Mutating a minibinder against bacterial ribonuclease H

The target is a bacterial ribonuclease H, or possibly one domain of it: MWTDGACRGNPGPGGWGYISRSASGDESSQYDAEQQTTNNRMELMAVIEALRSLPGSSQVQLFSDSQYVIKGMKEWIVGWQRRGWRKSDGKPVVNDDLWKQLIEIAALHEIQWEWVRGHSGHEENERCDGLANRAIDEASWAP

The starting design is a 63-residue minibinder: MSREEKIERIFQLIKEMKTAYSSAKDYVENNSDEEQQKEFVGNSSDVIKDAAEEILELLEELQ

In silico complex, binder last:
Amino acid sequence: MWTDGACRGNPGPGGWGYISRSASGDESSQYDAEQQTTNNRMELMAVIEALRSLPGSSQVQLFSDSQYVIKGMKEWIVGWQRRGWRKSDGKPVVNDDLWKQLIEIAALHEIQWEWVRGHSGHEENERCDGLANRAIDEASWAP
Amino acid sequence: MSREEKIERIFQLIKEMKTAYSSAKDYVENNSDEEQQKEFVGNSSDVIKDAAEEILELLEELQ
Repeated sequence: MWTDGACRGNPGPGGWGYISRSASGDESSQYDAEQQTTNNRMELMAVIEALRSLPGSSQVQLFSDSQYVIKGMKEWIVGWQRRGWRKSDGKPVVNDDLWKQLIEIAALHEIQWEWVRGHSGHEENERCDGLANRAIDEASWAP
Repeated sequence: MSREEKIERIFQLIKEMKTAYSSAKDYVENNSDEEQQKEFVGNSSDVIKDAAEEILELLEELQ
């Protein structure tokens, strides 16, 4: 699976997209937009919706260019769950609503998280960037 | 937890602290958005703080 989010302004109009390819080579994709969001929220949304699209418990190799998503899943989640979704200063974890959704859906699958450098010529990541931007351009609230 | 398991856990925590520091430094160098930098650094700092606290607890148990 390949995912990407985009945002025009931070905050501002944003979009997300994913491409899913099965072992047999069948592809599906989806994208959508939000009028007022952030880049990190769109990166999270792309992954959440990609995993929700999967039937049952699946083995997934997931590619993202978001260090925020990858480091959150690999490094930050344990501490956040231990503290009841609060930072060390007592404030709520940023985007805790989406992080909780991601953990819940991710628990259904066996996921291999793969970070890829953005804008490095990966065809599927470039297609996802195109989907995220297309979502924004096509949105009913777009000018 | 055995004495040996506690020692192994301390080494793992130190490795996690080094990784959190390196990740935050790399993120700041490759991202110019001040709010995203603050969030990423804050999250990494919390990982380091939590690891240090657990290391101290383990060391007290090993005395």

The site is mostly helical. The target's Tyr68, Trp76 and Trp80 offer aromatic surface, joined by Val94 from a loop. Around them lie polar and charged target residues, including Asn10, Gln67, Lys71, Glu75, Arg83 and Ser88. The binder meets this surface with its first two helices and the loop between them.

Every structure and outcome here is a computed prediction, and none comes from an experiment. Each candidate is made from, and compared with, the best design so far, called the incumbent. All mutations are in the binder.

Candidate 1. What happens when Y27T, S44V and D50Q are made together? In helix 1, Tyr27 rests against the target's Gln67. In helix 2, Ser44 grazes the target's Trp76, and Asp50 forms a salt bridge with its Arg83. Result: The calculation strongly disfavors the trio and finds no reliable pose. Losing both a ring and a charge could be costly, but the three effects cannot be separated.

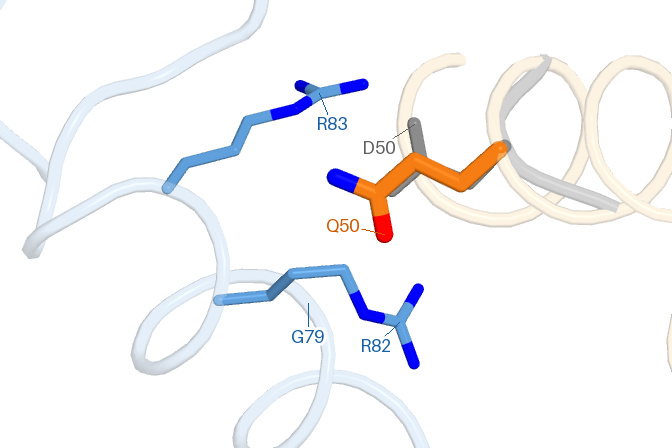
D50Q laid onto the incumbent's pose near the target's Gly79, Arg82 and Arg83, with the old side chain gray, the new one orange and target residues blue. Throughout, dashed lines are the polar contacts of just the one model drawn; only those that persist from model to model count as bonds in the text.

Candidate 2. How does D46Y fare? Asp46, in helix 2, makes a salt bridge with the target's Arg83 and lies against its Ser88, hydrogen bonding to that residue's side chain and backbone. Result: The mutation is predicted to weaken binding greatly, leaving the binder's placement uncertain. A rigid ring may fit too poorly here to repay the polar contacts it displaces.

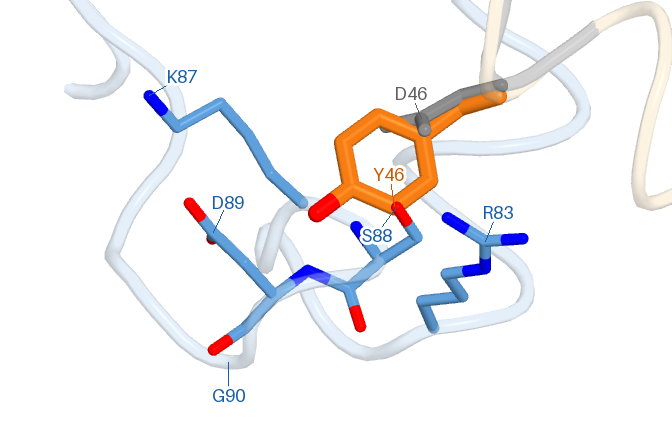
D46Y laid onto the incumbent's pose, with the target's Arg83, Lys87, Ser88, Asp89 and Gly90.

Candidate 3. What do E39V, F40K and D50Y do, all in helix 2? Glu39 hydrogen bonds to the target's Tyr68 and contacts both that ring and Val94. Phe40 nestles among the target's Gln67, Lys71 and Trp76, while Asp50 pairs with its Arg83. Result: The combination is computed to be highly unfavorable, and no dependable pose emerges. Removing two acids and putting a lysine beside the target's Lys71 plausibly suits this positively charged surface badly.

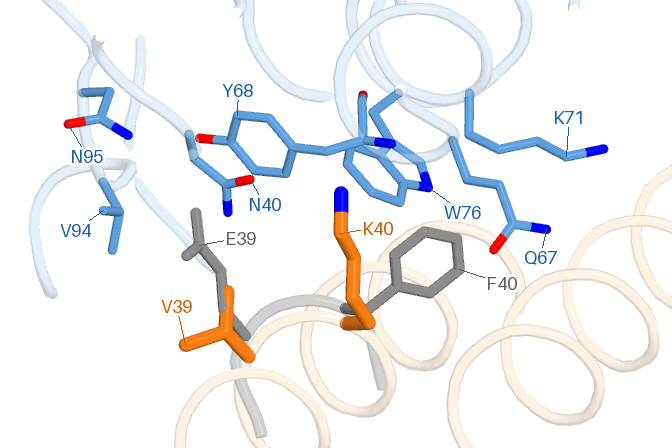
F40K and E39V laid onto the incumbent's pose, with target residues including Gln67, Tyr68, Lys71, Trp76 and Val94.

Candidate 4. What is the effect of E39A with D46H? Glu39 holds the target's Tyr68 and Val94, and Asp46 engages its Arg83 and Ser88. Result: Predicted binding weakens sharply, and the complex cannot be modelled with confidence. Alanine lacks glutamate's reach and histidine lacks aspartate's negative charge, so either could be responsible.

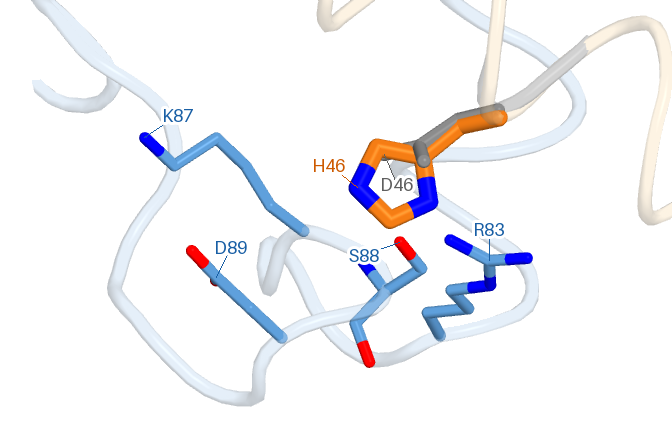
D46H laid onto the incumbent's pose, with the target's Arg83, Lys87, Ser88 and Asp89.

Candidate 5. How does the interface respond to N43W? Asn43, in helix 2, sits against the target's Trp76 and Trp80. Result: This single mutation is heavily disfavored by the calculation, with no trustworthy pose. Aromatic neighbors do not guarantee room for another ring, and tryptophan is probably too large for the space.

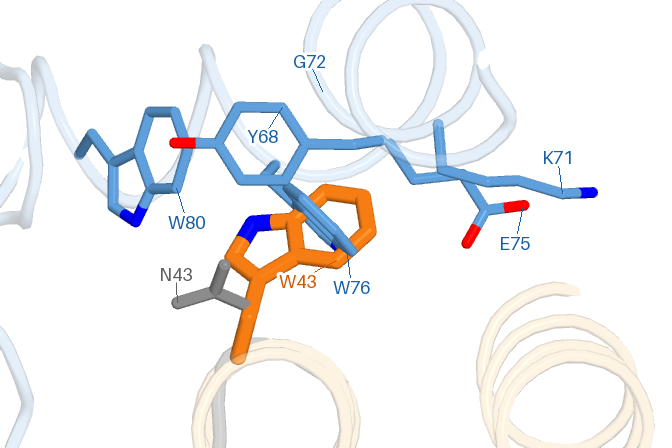
N43W laid onto the incumbent's pose, with target residues including Tyr68, Trp76 and Trp80.

Candidate 6. What does Q37R do? Gln37, in helix 2, has no lasting contact with the target. Result: Predicted binding is essentially unchanged, and the incumbent stays. Arg37 makes no lasting contact either, which likely explains why the added charge is tolerated. The binder's Asp26 loses its hydrogen bond to the target's Gln67 at no evident cost.

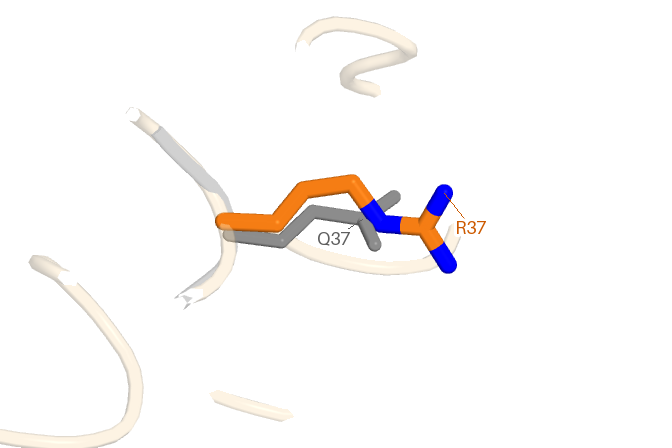
Q37R, with no target residue near enough to be drawn.

Candidate 7. What follows from S23K, F40Y and D50S? Ser23, in helix 1, touches and hydrogen bonds to the target's Lys71. Phe40 contacts the target's Gln67, Lys71 and Trp76, and Asp50 bridges to its Arg83. Result: The set is computed to be very unfavorable and yields no reliable pose. Lys23 might repel the target's Lys71, though the added hydroxyl at 40 and the lost charge at 50 are also suspects.

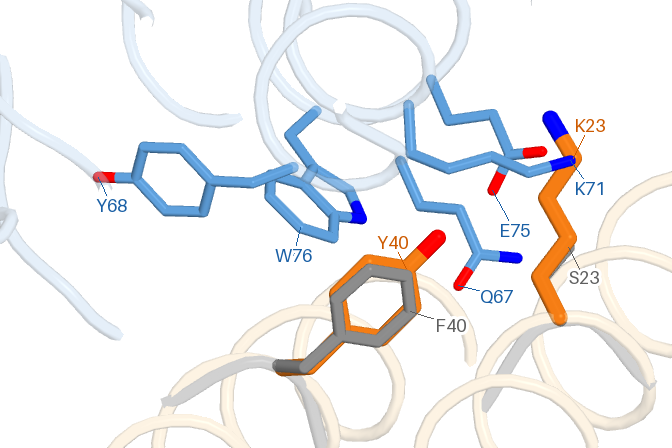
F40Y and S23K laid onto the incumbent's pose, with the target's Gln67, Tyr68, Lys71, Glu75 and Trp76.

Candidate 8. How does Y27H compare? Tyr27 leans on the target's Gln67. Result: The mutation is predicted to weaken binding, and the pose becomes uncertain. Histidine keeps a ring, but a smaller one, and may miss tyrosine's breadth or the reach of its hydroxyl.

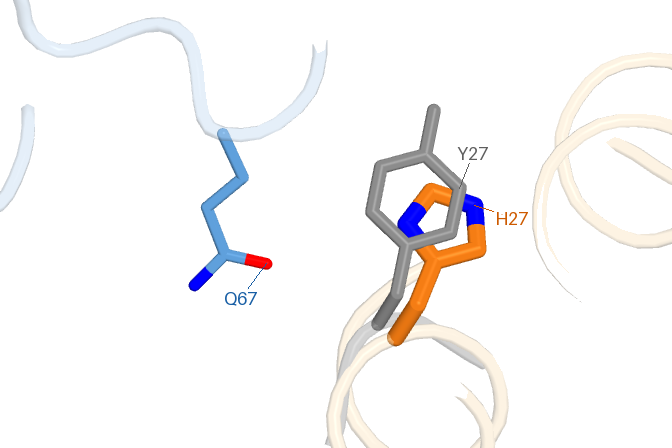
Y27H beside the target's Gln67.

Candidate 9. What happens with D50G? Asp50 supplies a salt bridge to the target's Arg83. Result: The calculation disfavors it and does not settle on a pose. Glycine removes the charge and tends to loosen helices. Every replacement so far at 50 discards the acid, which suggests that charge matters, though only this one is made alone.

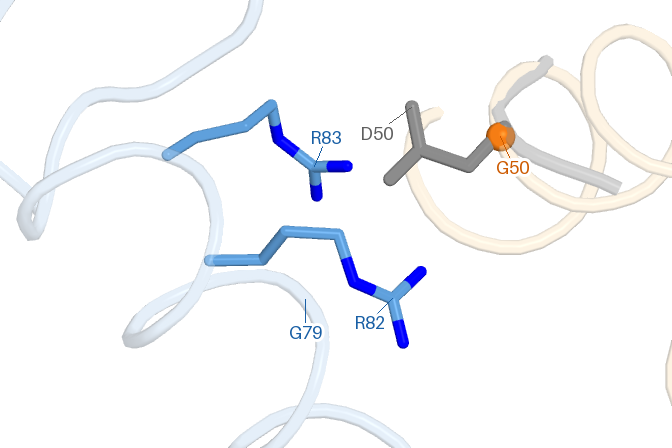
D50G near the target's Gly79, Arg82 and Arg83.

Candidate 10. What is the effect of D46P? Asp46 links helix 2 to the target's Arg83 and Ser88. Result: A large weakening of binding is predicted, without a credible pose. Proline cannot reproduce aspartate's polar contacts and, lacking a backbone amide hydrogen, probably disturbs the helix too.

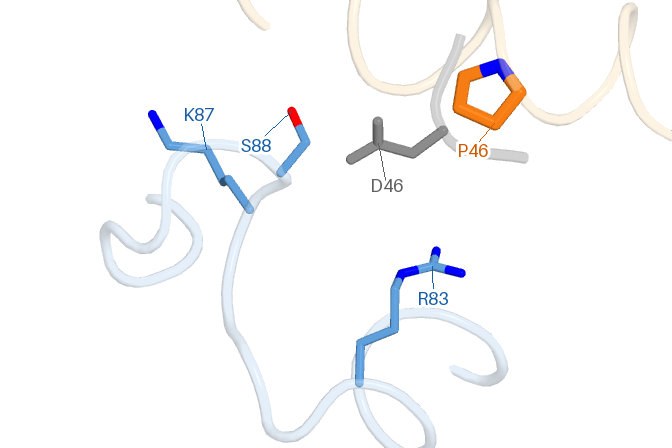
D46P near the target's Arg83, Lys87 and Ser88.

Candidate 11. What is the effect of D46M? The residue replaced is again Asp46, with its salt bridge to the target's Arg83 and hydrogen bonds to its Ser88. Result: The mutation is predicted to strengthen binding, and this candidate becomes the incumbent. Met46 packs against the target's Trp76, Gly79, Trp80 and Arg83. The binder's Asn43 gains a hydrogen bond to the target's Trp80, although its Lys49 now lies near the like-charged Arg83. A flexible, nonpolar side chain can apparently settle onto this surface as the rings of tyrosine, histidine and proline cannot, more than repaying the lost polar contacts.

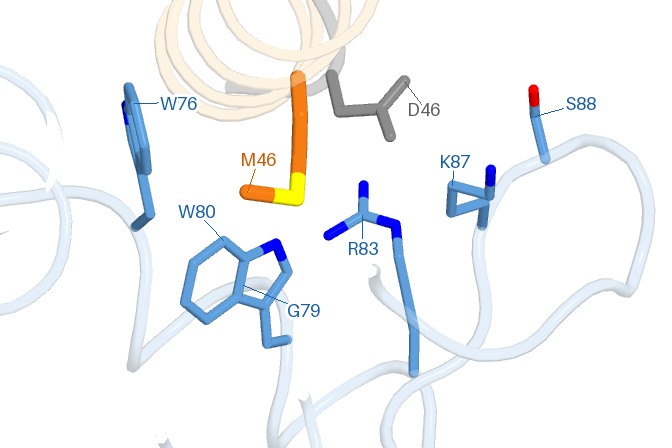
D46M with the target's Trp76, Gly79, Trp80, Arg83, Lys87 and Ser88.

Candidate 12. How do E39Q and S44K fare on the Met46 design? Glu39 contacts the target's Tyr68 and Val94, with a hydrogen bond to the former, and Ser44 only brushes its Trp76. Result: The pair is strongly disfavored by the calculation, and its placement is unresolved. Glutamine keeps glutamate's shape without its charge, while lysine adds length and positive charge. Either may be the problem.

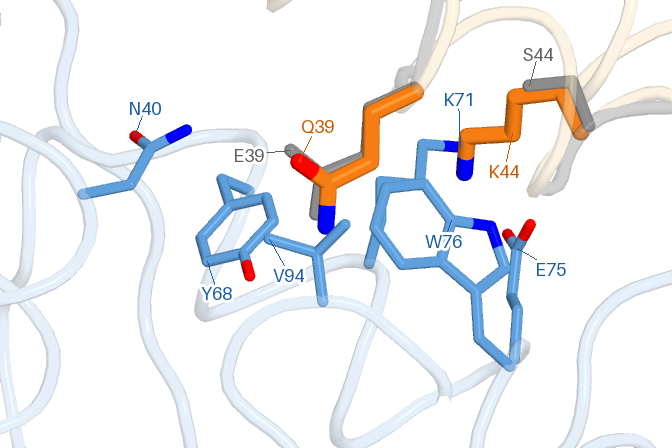
E39Q and S44K laid onto the incumbent's pose, with target residues including Tyr68, Lys71, Trp76 and Val94.

Candidate 13. What comes of F40Q with S44Y? Phe40 lies among the target's Gln67, Lys71 and Trp76, and Ser44, one helical turn along, skims that same tryptophan. Result: The pair is computed to be highly unfavorable, with no convincing pose. A ring at 44 may not replace the packing lost at 40, or may itself crowd the interface.

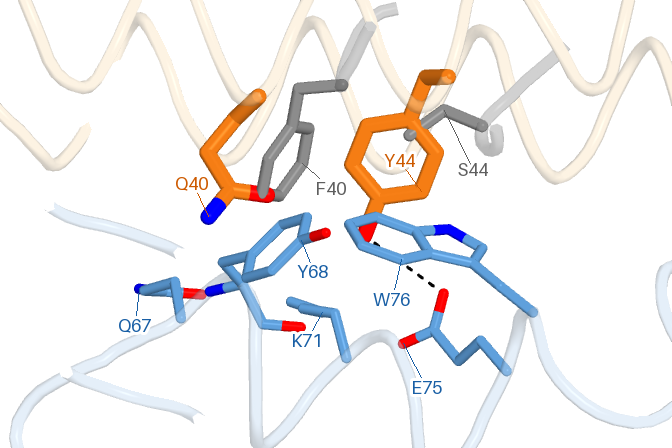
F40Q and S44Y with the target's Gln67, Tyr68, Lys71, Glu75 and Trp76.

Candidate 14. What do T19N and V47F do together? Thr19, in helix 1, lightly touches the target's Lys71 and Glu75. Val47, in helix 2, rests on that Glu75 in the incumbent. Result: The calculation favors the pair, and both mutations are carried forward. Asn19 hydrogen bonds to the target's Lys71, and Phe47 lies against its Glu75. The new bond or the broader side chain may help, but neither mutation is tested alone. The gain comes despite three lost binder-to-target contacts: the hydrogen bonds from Asp33 to Asn10 and from Asn43 to Trp80, and the packing of Met46 on Trp76.

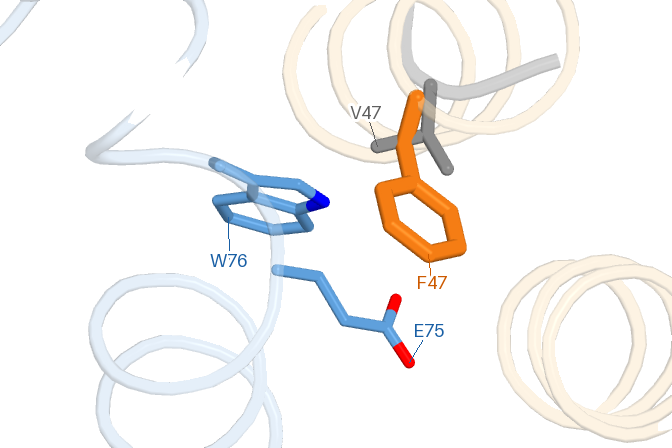
V47F with the target's Glu75 and Trp76.

Candidate 15. What follows from Y27F, D33A and N43A? Tyr27 now just grazes the target's Asn40 and Gln67, and Asp33, in the loop, grazes its Asn10. Asn43 contacts the target's Trp76 and Trp80. Result: These mutations are predicted to weaken binding. Phe27 has no stable contact, Ala33 still brushes the target's Asn10, and Ala43 reaches Trp76 but not Trp80. The binder's Gln36 gains a hydrogen bond to the target's Asn10, and its Glu39 trades the bond to Tyr68 for a salt bridge with Lys87. Those gains seem not to offset the contacts lost by trimming side chains.

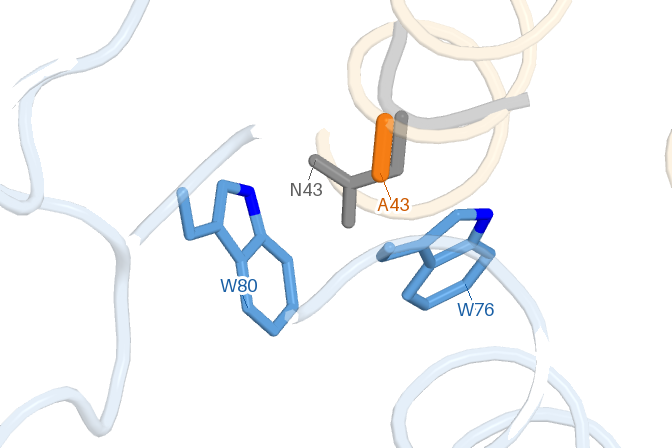
N43A with the target's Trp76 and Trp80.

Candidate 16. How do S23Y and N43V compare? Ser23 hydrogen bonds to the target's Lys71, and Asn43 sits against its Trp76 and Trp80. Result: Computed binding is much weaker, and no pose can be trusted. Tyrosine may be too bulky at 23, or branched, nonpolar valine may be a poor stand-in for asparagine at 43.

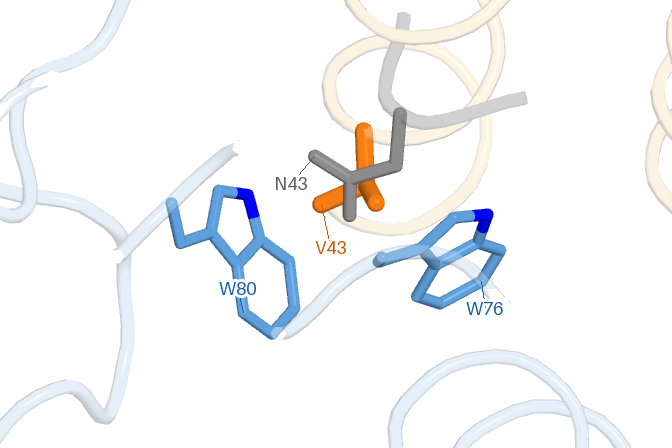
N43V with the target's Trp76 and Trp80.

Candidate 17. What happens with E39Y and F47N? Glu39 hydrogen bonds to the target's Tyr68 and touches both it and Val94, while Phe47 covers the target's Glu75. Result: The calculation disfavors the pair by a wide margin and leaves the pose in doubt. One mutation replaces an acid with a bulky ring and the other gives up a broad packing surface, so the cause is ambiguous.

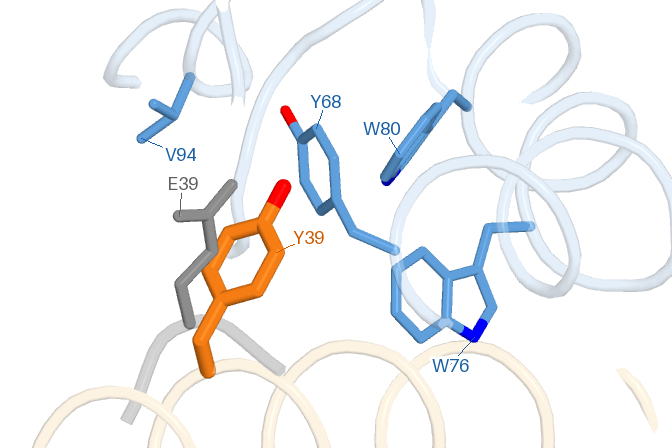
E39Y with the target's Tyr68, Trp76, Trp80 and Val94.

Candidate 18. What do S23D, Q37R and E39D do together? Ser23 hydrogen bonds to the target's Lys71, Gln37 has no lasting contact, and Glu39 engages the target's Tyr68 and Val94. Result: The trio is computed to be favorable and becomes the incumbent. Asp23 lies against the target's Lys71 and forms a salt bridge with it. Asp39 keeps only the contact with Val94, and Arg37 still has no steady partner. The binder's Tyr27 gains a hydrogen bond to the target's Asn40, while its Asn19 and Asp26 lose theirs to Lys71 and Gln67. The salt bridge is a plausible source of the gain, and Q37R was neutral on the starting design, but neither S23D nor E39D is isolated.

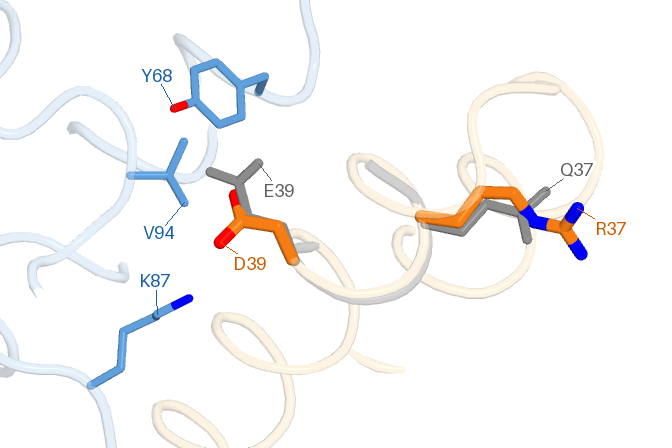
E39D and Q37R with the target's Tyr68, Lys87 and Val94.

Candidate 18 is the best design overall, carrying T19N, S23D, Q37R, E39D, D46M and V47F. The calculation favors it greatly over the start and models its interface with confidence.

Its sequence is: MSREEKIERIFQLIKEMKNAYSDAKDYVENNSDEEQRKDFVGNSSMFIKDAAEEILELLEELQ

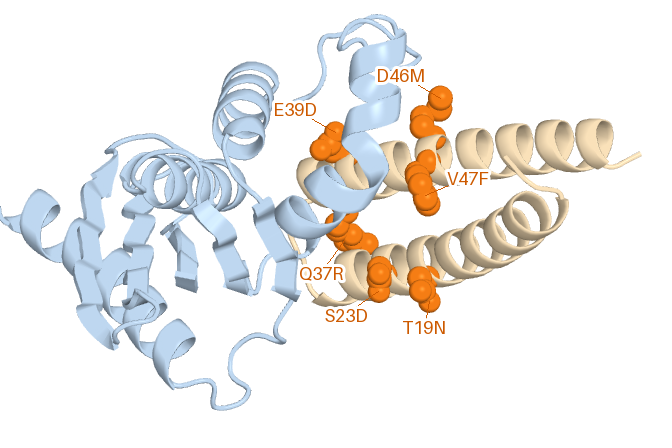
The final complex, with the target pale blue, the binder pale orange and the side chains that differ from the start as orange spheres.

The predictions favor a binder that packs helix 2 against the target's aromatic patch. The binder's Phe40 contacts the target's Gln67, Tyr68, Lys71 and Trp76, and its compact Asn43 fits against Trp76 and Trp80. Position 46 does best with flexible, nonpolar methionine, which ends up against the target's Arg83. Phe47 covers the target's Glu75, though its own contribution is untested.

Around this core, the favored design places acids and hydrogen-bonding groups. Its Asp23 pairs with the target's Lys71, and its Asp50 with Arg82 and Arg83. Its Tyr27 and Gln36 hydrogen bond to the target's Asn40 and Asn39, respectively. Binder position 39, beside the target's Val94, is acidic in every favored candidate, while position 37 tolerates arginine.

The predictions argue most directly against tryptophan at 43, tyrosine or proline at 46, histidine at 27 and glycine at 50. With less certainty, because these mutations come only in combination, they also discourage replacing Phe40, enlarging Ser44, removing the acid at 39, or placing lysine near the target's Lys71.